A nanobody against UPF0102 protein DCZ12_08750

The surface that the nanobody covered was a helical face of mixed hydrophobic and polar side chains, bordered by strands and loops. It belonged to UPF0102 protein DCZ12_08750, from a Gammaproteobacteria bacterium. None of these binders was made or tested, and all structures and binding effects were computed.

Target sequence: MLKAKTTTIGKQAEKVALHYLTQQGLTLESQNFHSRWGEIDLIMRDHNATLIFVEVRSRKKSRYGNAASSVNITKQQKLIKTALVYLQKFKSPPNTRFDVIAIDHHTGDDLNAHIQWIQNAFESQG

Starting nanobody: QVQLVETGGGLVQPGGSLRLSCTASGFTSSMGVTTWYRQAPGKQRELVAVIFSRNGETNYTDSVRGRFTISRDNTKNMVYLQMNSLKPEDTAVYYCNVFGRNSWGQGTQVTVSS

Backbone model:
Amino acid sequence: MLKAKTTTIGKQAEKVALHYLTQQGLTLESQNFHSRWGEIDLIMRDHNATLIFVEVRSRKKSRYGNAASSVNITKQQKLIKTALVYLQKFKSPPNTRFDVIAIDHHTGDDLNAHIQWIQNAFESQG
Amino acid sequence: QVQLVETGGGLVQPGGSLRLSCTASGFTSSMGVTTWYRQAPGKQRELVAVIFSRNGETNYTDSVRGRFTISRDNTKNMVYLQMNSLKPEDTAVYYCNVFGRNSWGQGTQVTVSS
């Protein structure tokens, strides 16, 4: 019995999120940055040089639910730890924030992704 | 605005101990996610330790795990780095930072040598 593979949907969601954010005027700085605590999907930069750490959430929309727009506390801390590793390379770290791109796909033939961009999705207060 | 001040550095022999302090001066607010970094001459700044105010969780880079302890005194709005079993490789300027704030102090020099 074979399980459905979800990694292809996740990779497509990251491409959709990157394209969307680029159209909004952000510049990609890094993608799929790994640390021993986790991974950051997209690291973007705005025109004010703020580093924006982006979590991409995707789920096929069904009668039972949508892509979650919030990030639980455990995941938030993993993202913060990974961001801290990324920031080591800067002599003077820039301003930072965490955003979420939530993508819901409709069941059936609707191929339009519903994209929700939640800026400052959680505070880096720990 | 808020200024971070690192103190407690100095010269110590291998195997010795030091306690670094990080305090916020000026208007005090939550120290949120507080980190210690270090930078040795000619090297990149290295993350050393982190403490999360929300749940008290701590994390360390592998080279200091078991030797260094980060802690917080909420009553004094202070974060500490207790450094035990110091090695010459720990020689560096140590900086604290509150994550999300673009503010750094001068750091405090730690020198481990005989």

Residues were numbered sequentially along each chain, without an antibody numbering scheme. Each step made one or two swaps in the incumbent, the best nanobody so far.

The first step put alanine in place of Arg54 in CDR2, which hydrogen-bonded to the target's Gln76, and aspartate in place of Glu57, which formed a salt bridge with its Lys81. Predicted affinity turned out about the same, and the incumbent stayed. Ala54 made no lasting contact, and Asp57 only grazed the target's Gln77. Both lost interactions were probably worth little, as is common where water competes.

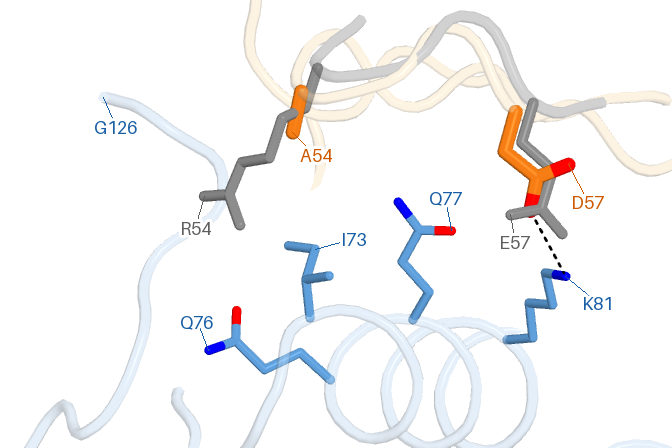
Alanine at 54 and aspartate at 57 near the target's Gln76, Gln77 and Lys81, with old side chains gray, new ones orange and target residues blue. Here and below, any dashes link polar atoms that lie close in one sampled model; the discussion ignores those that don't recur across predictions.

Next came isoleucine in place of Phe99 in CDR3, whose ring lay against the target's Ile80, Ala83, Leu84, Leu87, Phe98 and Ser124. The expected effect on affinity was detrimental. The variant could not be placed reliably, and a smaller, branched side chain may have underfilled this hydrophobic site.

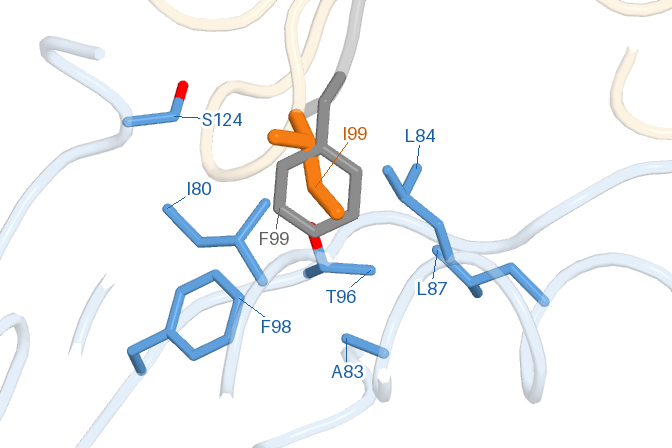
Isoleucine at 99 with the target's Ile80, Leu84 and Phe98.

Histidine in place of Phe99, at that same site, was paired with leucine in place of Phe52 in CDR2, which rested on the target's Gln77, Ile80 and Lys81. The variant seemed, by prediction, to bind less strongly than the incumbent. Its position was uncertain. Both swaps reduced hydrophobic surface, and either could have been responsible.

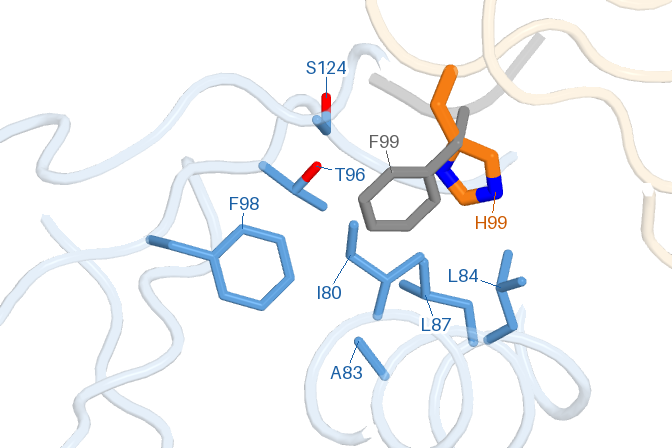
Histidine at 99, laid onto the earlier design's pose, with the target's Ala83, Leu84 and Phe98.

Threonine in place of Phe52 then altered only the contact with the target's Gln77, Ile80 and Lys81. The computed verdict was an impaired binder. No dependable arrangement emerged, perhaps because threonine was too short to cover the helix as the ring had.

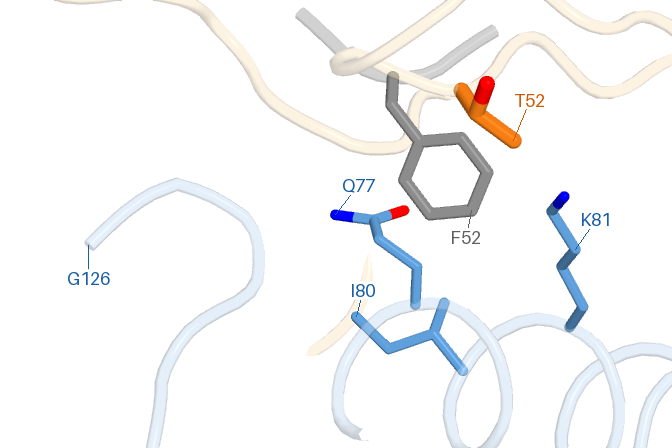
Threonine at 52 with the target's Gln77, Ile80 and Lys81.

Another step combined alanine in place of Phe52 with tyrosine in place of Phe99, changing both rings that met the target's Ile80. What the pair did was reduce predicted binding. The geometry was unresolved. Losing the ring at 52 could have sufficed, so tyrosine's own effect remained unknown.

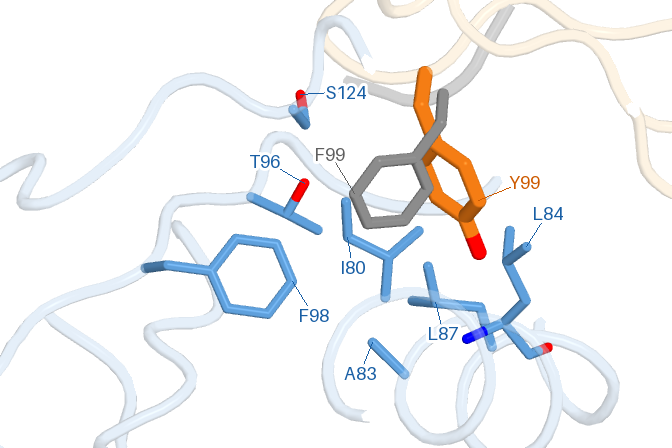
Tyrosine at 99, laid onto the earlier design's pose, with the target's Ile80, Leu84 and Phe98.

Lysine in place of Arg101 changed a CDR3 residue that had no persistent contact with the target. The swap was predicted to strengthen binding, and the variant became the incumbent. Lysine kept the positive charge and made no lasting contact either, so the contacts did not explain the gain.

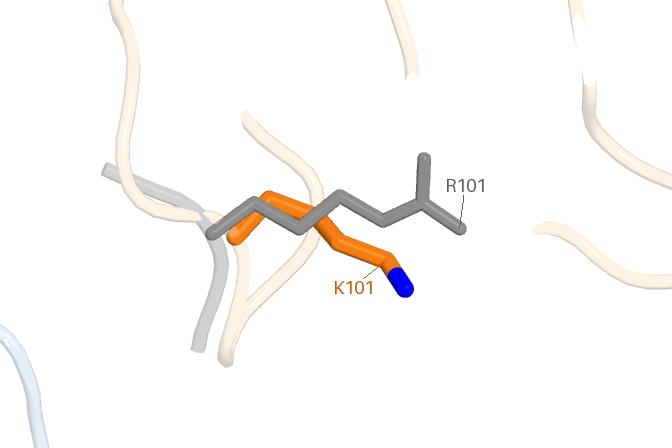
Lysine at 101, with no target residue close enough to be drawn.

Leucine in place of Phe52, the ring over the target's Gln77, Ile80 and Lys81, was next joined by arginine in place of Asn102, which hydrogen-bonded to the target's Asn95. Predicted affinity turned out far lower. With no trustworthy placement, the loss of the ring could not be separated from the added bulk and charge in CDR3.

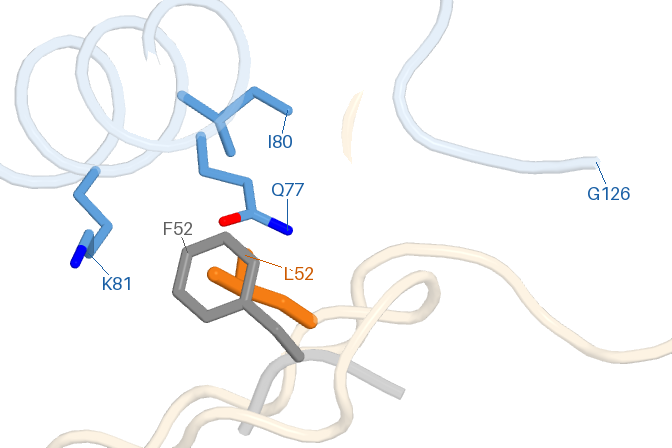
Leucine at 52 with the target's Gln77, Ile80 and Lys81.

Aspartate in place of Arg54 changed a side chain that, in this incumbent, leaned on the target's Ile73. The expected effect on affinity was strongly detrimental, and the binding geometry became uncertain. Since alanine had been tolerated in a pair, the likely trouble was less the loss of arginine than a short, negatively charged group beside a hydrophobic residue.

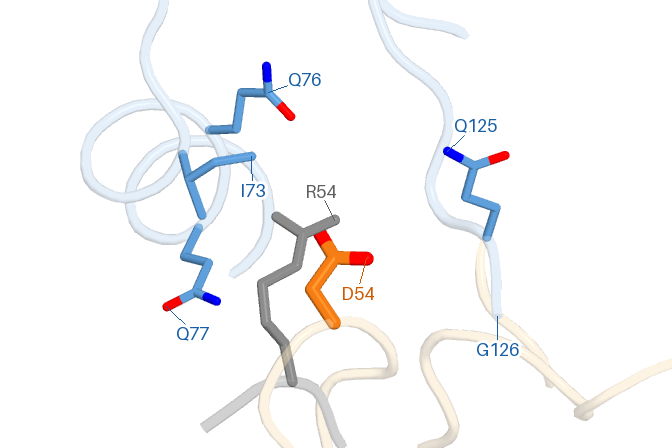
Aspartate at 54 with the target's Ile73, Gln76 and Gln77.

Leucine in place of Val33, a CDR1 residue touching the target's Ile80, came together with arginine in place of Lys101, which had no regular partner. In the model, the variant seemed to bind far less strongly than the incumbent. It could not be positioned with assurance. Undoing the earlier lysine swap probably cost something, but this step could not apportion the loss.

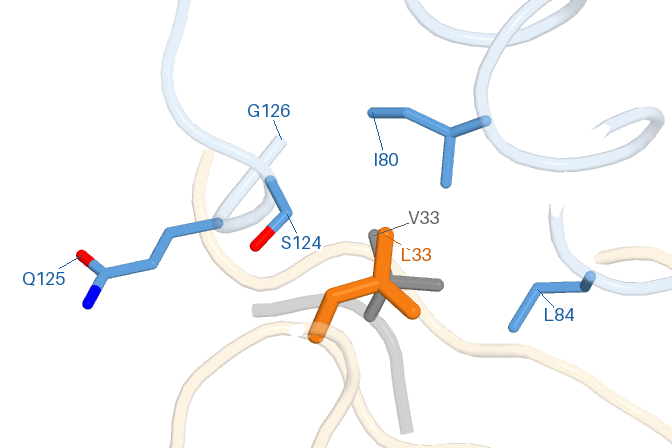
Leucine at 33 with the target's Ile80, Leu84 and Gln125.

Glutamine in place of Phe52 put a flexible amide where the ring had met the target's Gln77, Ile80 and Lys81. The computed verdict was a severely impaired binder. No clear arrangement was found, and an amide was presumably poor cover for isoleucine and the hydrocarbon stem of lysine.

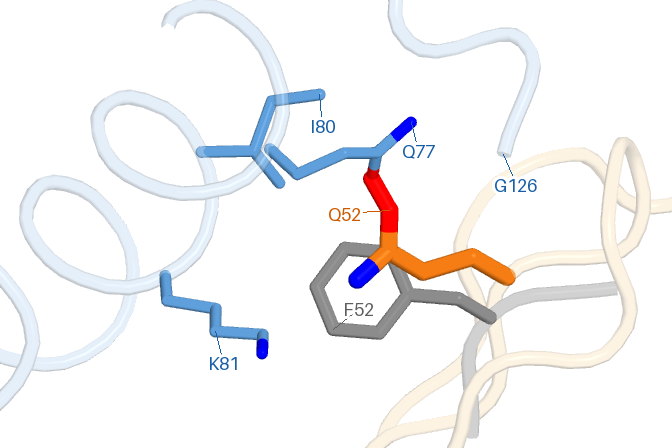
Glutamine at 52 with the target's Gln77, Ile80 and Lys81.

Histidine in place of Phe52 offered those same target residues a different aromatic ring. What it did was sharply reduce predicted binding. The placement was again doubtful, suggesting that a flat ring was insufficient if it was smaller and more polar.

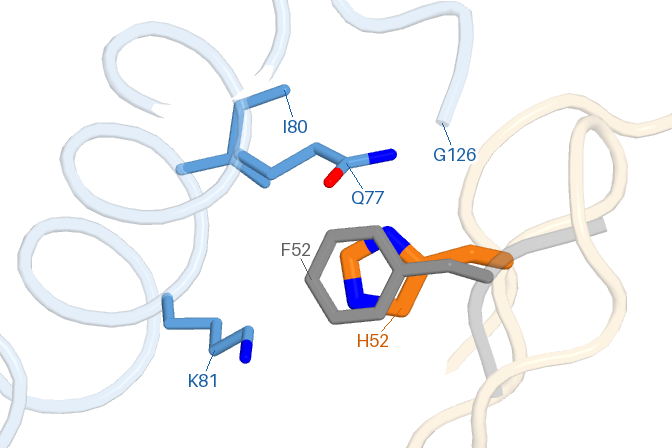
Histidine at 52 with the target's Gln77, Ile80 and Lys81.

Leucine in place of Val33, beside the target's Ile80, was then tried alone. It was predicted to weaken binding greatly, even with Lys101 retained. The complex had no well-defined geometry. As both side chains were hydrophobic, the likely cause was shape, with the longer leucine crowding a tight space.

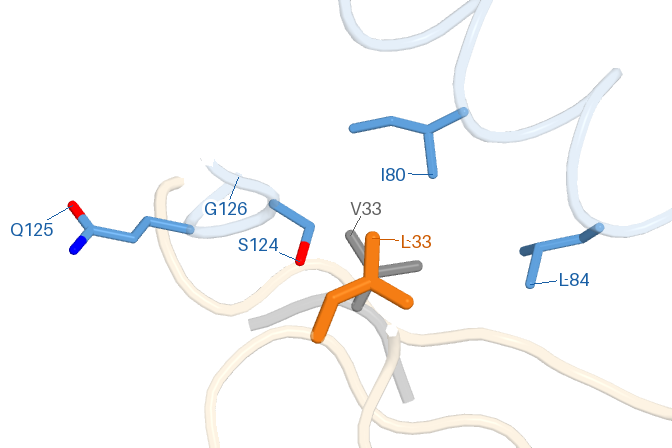
Leucine at 33 with the target's Ile80, Ser124 and Gln125.

Asparagine in place of Phe52 brought a short amide to the ring's seat on the target's Gln77, Ile80 and Lys81. Predicted affinity turned out much lower, with no reliable placement. Like the other replacements at 52, it probably supplied too little flat, nonpolar surface.

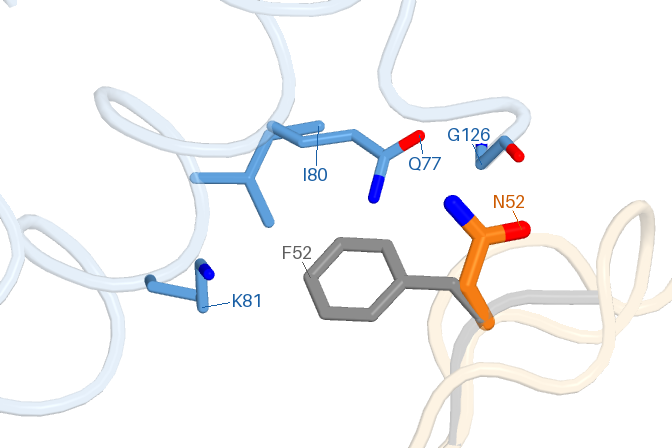
Asparagine at 52, laid onto the earlier design's pose, with the target's Gln77, Ile80 and Lys81.

Tryptophan in place of Phe99 enlarged the ring lying among the target's Ile80, Ala83, Leu84, Leu87, Phe98 and Ser124, where the binder's backbone also hydrogen-bonded to Ser124. The expected effect on affinity was beneficial, and the variant became the incumbent. Tryptophan gave up Leu87 and Ser124, kept the rest, and reached the target's strand residues Phe53, Thr96 and Arg97, while the binder's Thr35 lost touch with Leu84. The larger ring apparently filled the space between helix and strands more completely.

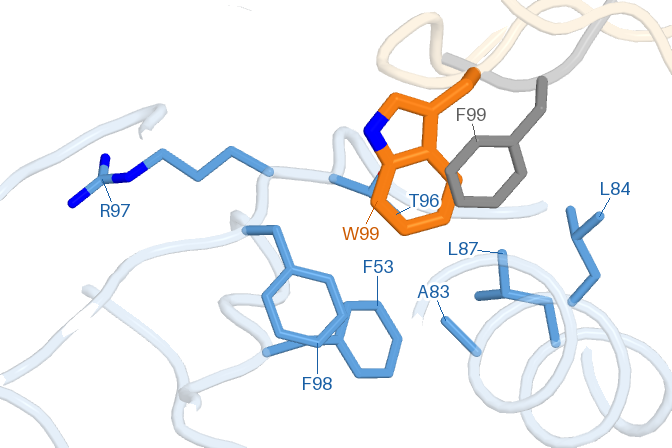
Tryptophan at 99 with the target's Phe53, Ala83, Leu84, Thr96, Arg97 and Phe98.

Leucine in place of Arg54, which lay against the target's Ile73, was combined with glycine in place of Asn102, which touched the target's Pro94 and Asn95 and made a backbone hydrogen bond to the latter. The variant seemed, by prediction, to bind more strongly, and it replaced the incumbent. Leu54 kept the Ile73 contact, while Gly102 only brushed the target's Pro93, Pro94 and Asn95. The binder's Val33 traded Ile80 for Gln125, and its Arg45 gained a hydrogen bond to the backbone of the target's Lys91. Leucine may have suited its hydrophobic neighbour, and glycine may have let CDR3 settle, but neither was tried alone.

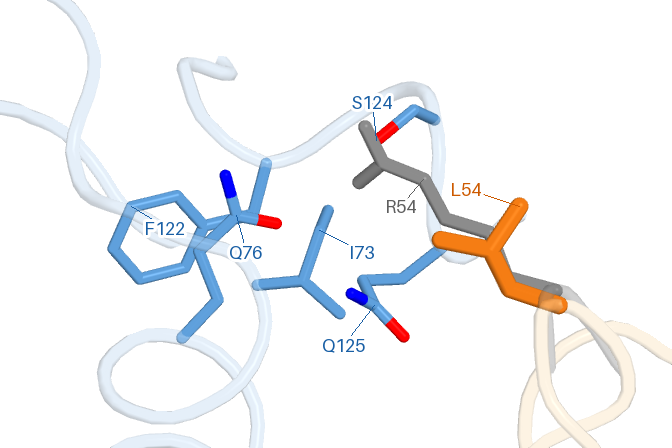
Leucine at 54 with the target's Ile73, Gln76 and Gln125.

Asparagine in place of Lys101 changed a residue that now just skimmed the target's Asn95. The computed verdict was an impaired binder, and the incumbent stayed. Asn101 lightly touched the target's Pro94 and Asn95, the binder's Gln1 gained a hydrogen bond to Asn95, and its Thr35 returned to the target's Leu84. These added contacts did not account for the loss.

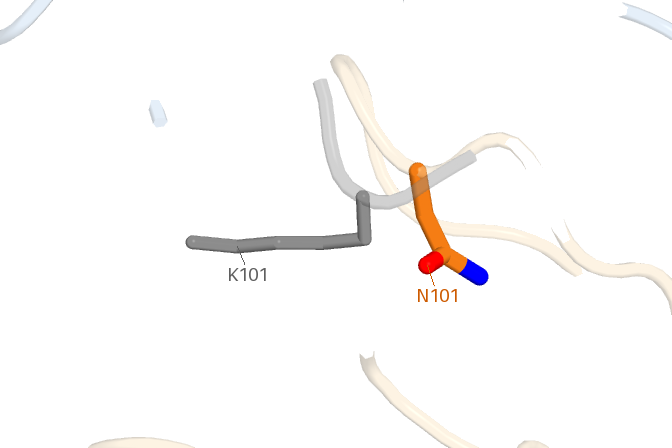
Asparagine at 101, with no target residue close enough to be drawn.

The best design therefore carried Leu54, Trp99, Lys101 and Gly102. It was predicted to bind far better than the starting nanobody, with a confidently modelled interface.

Final nanobody: QVQLVETGGGLVQPGGSLRLSCTASGFTSSMGVTTWYRQAPGKQRELVAVIFSLNGETNYTDSVRGRFTISRDNTKNMVYLQMNSLKPEDTAVYYCNVWGKGSWGQGTQVTVSS

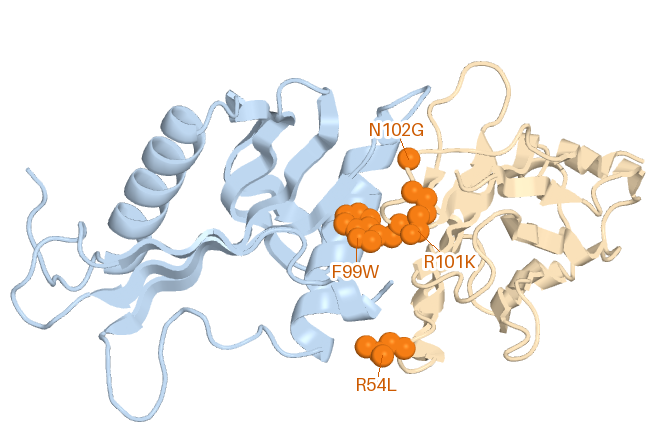
The whole final complex, with the target pale blue, the binder pale orange and the side chains that differ from the start as orange spheres.

What the predictions favored was hydrophobic cover for the target's helix, carried by phenylalanine at binder position 52, over Gln77, Ile80 and Lys81, and tryptophan at 99, spanning Ile80, Ala83, Leu84 and the adjoining strands. They preferred compact valine at 33 and, for unexplained reasons, lysine at 101, and favored leucine at 54 and glycine at 102 as a pair. Framework residues, never varied, completed the interface: Tyr37 and Leu47 met the target's Leu84 and Gln88, Asp62 paired with its Arg36, and Trp104 rested on its Pro93. The predictions argued against smaller or polar residues at 52, isoleucine at 99, leucine at 33, aspartate at 54 and asparagine at 101.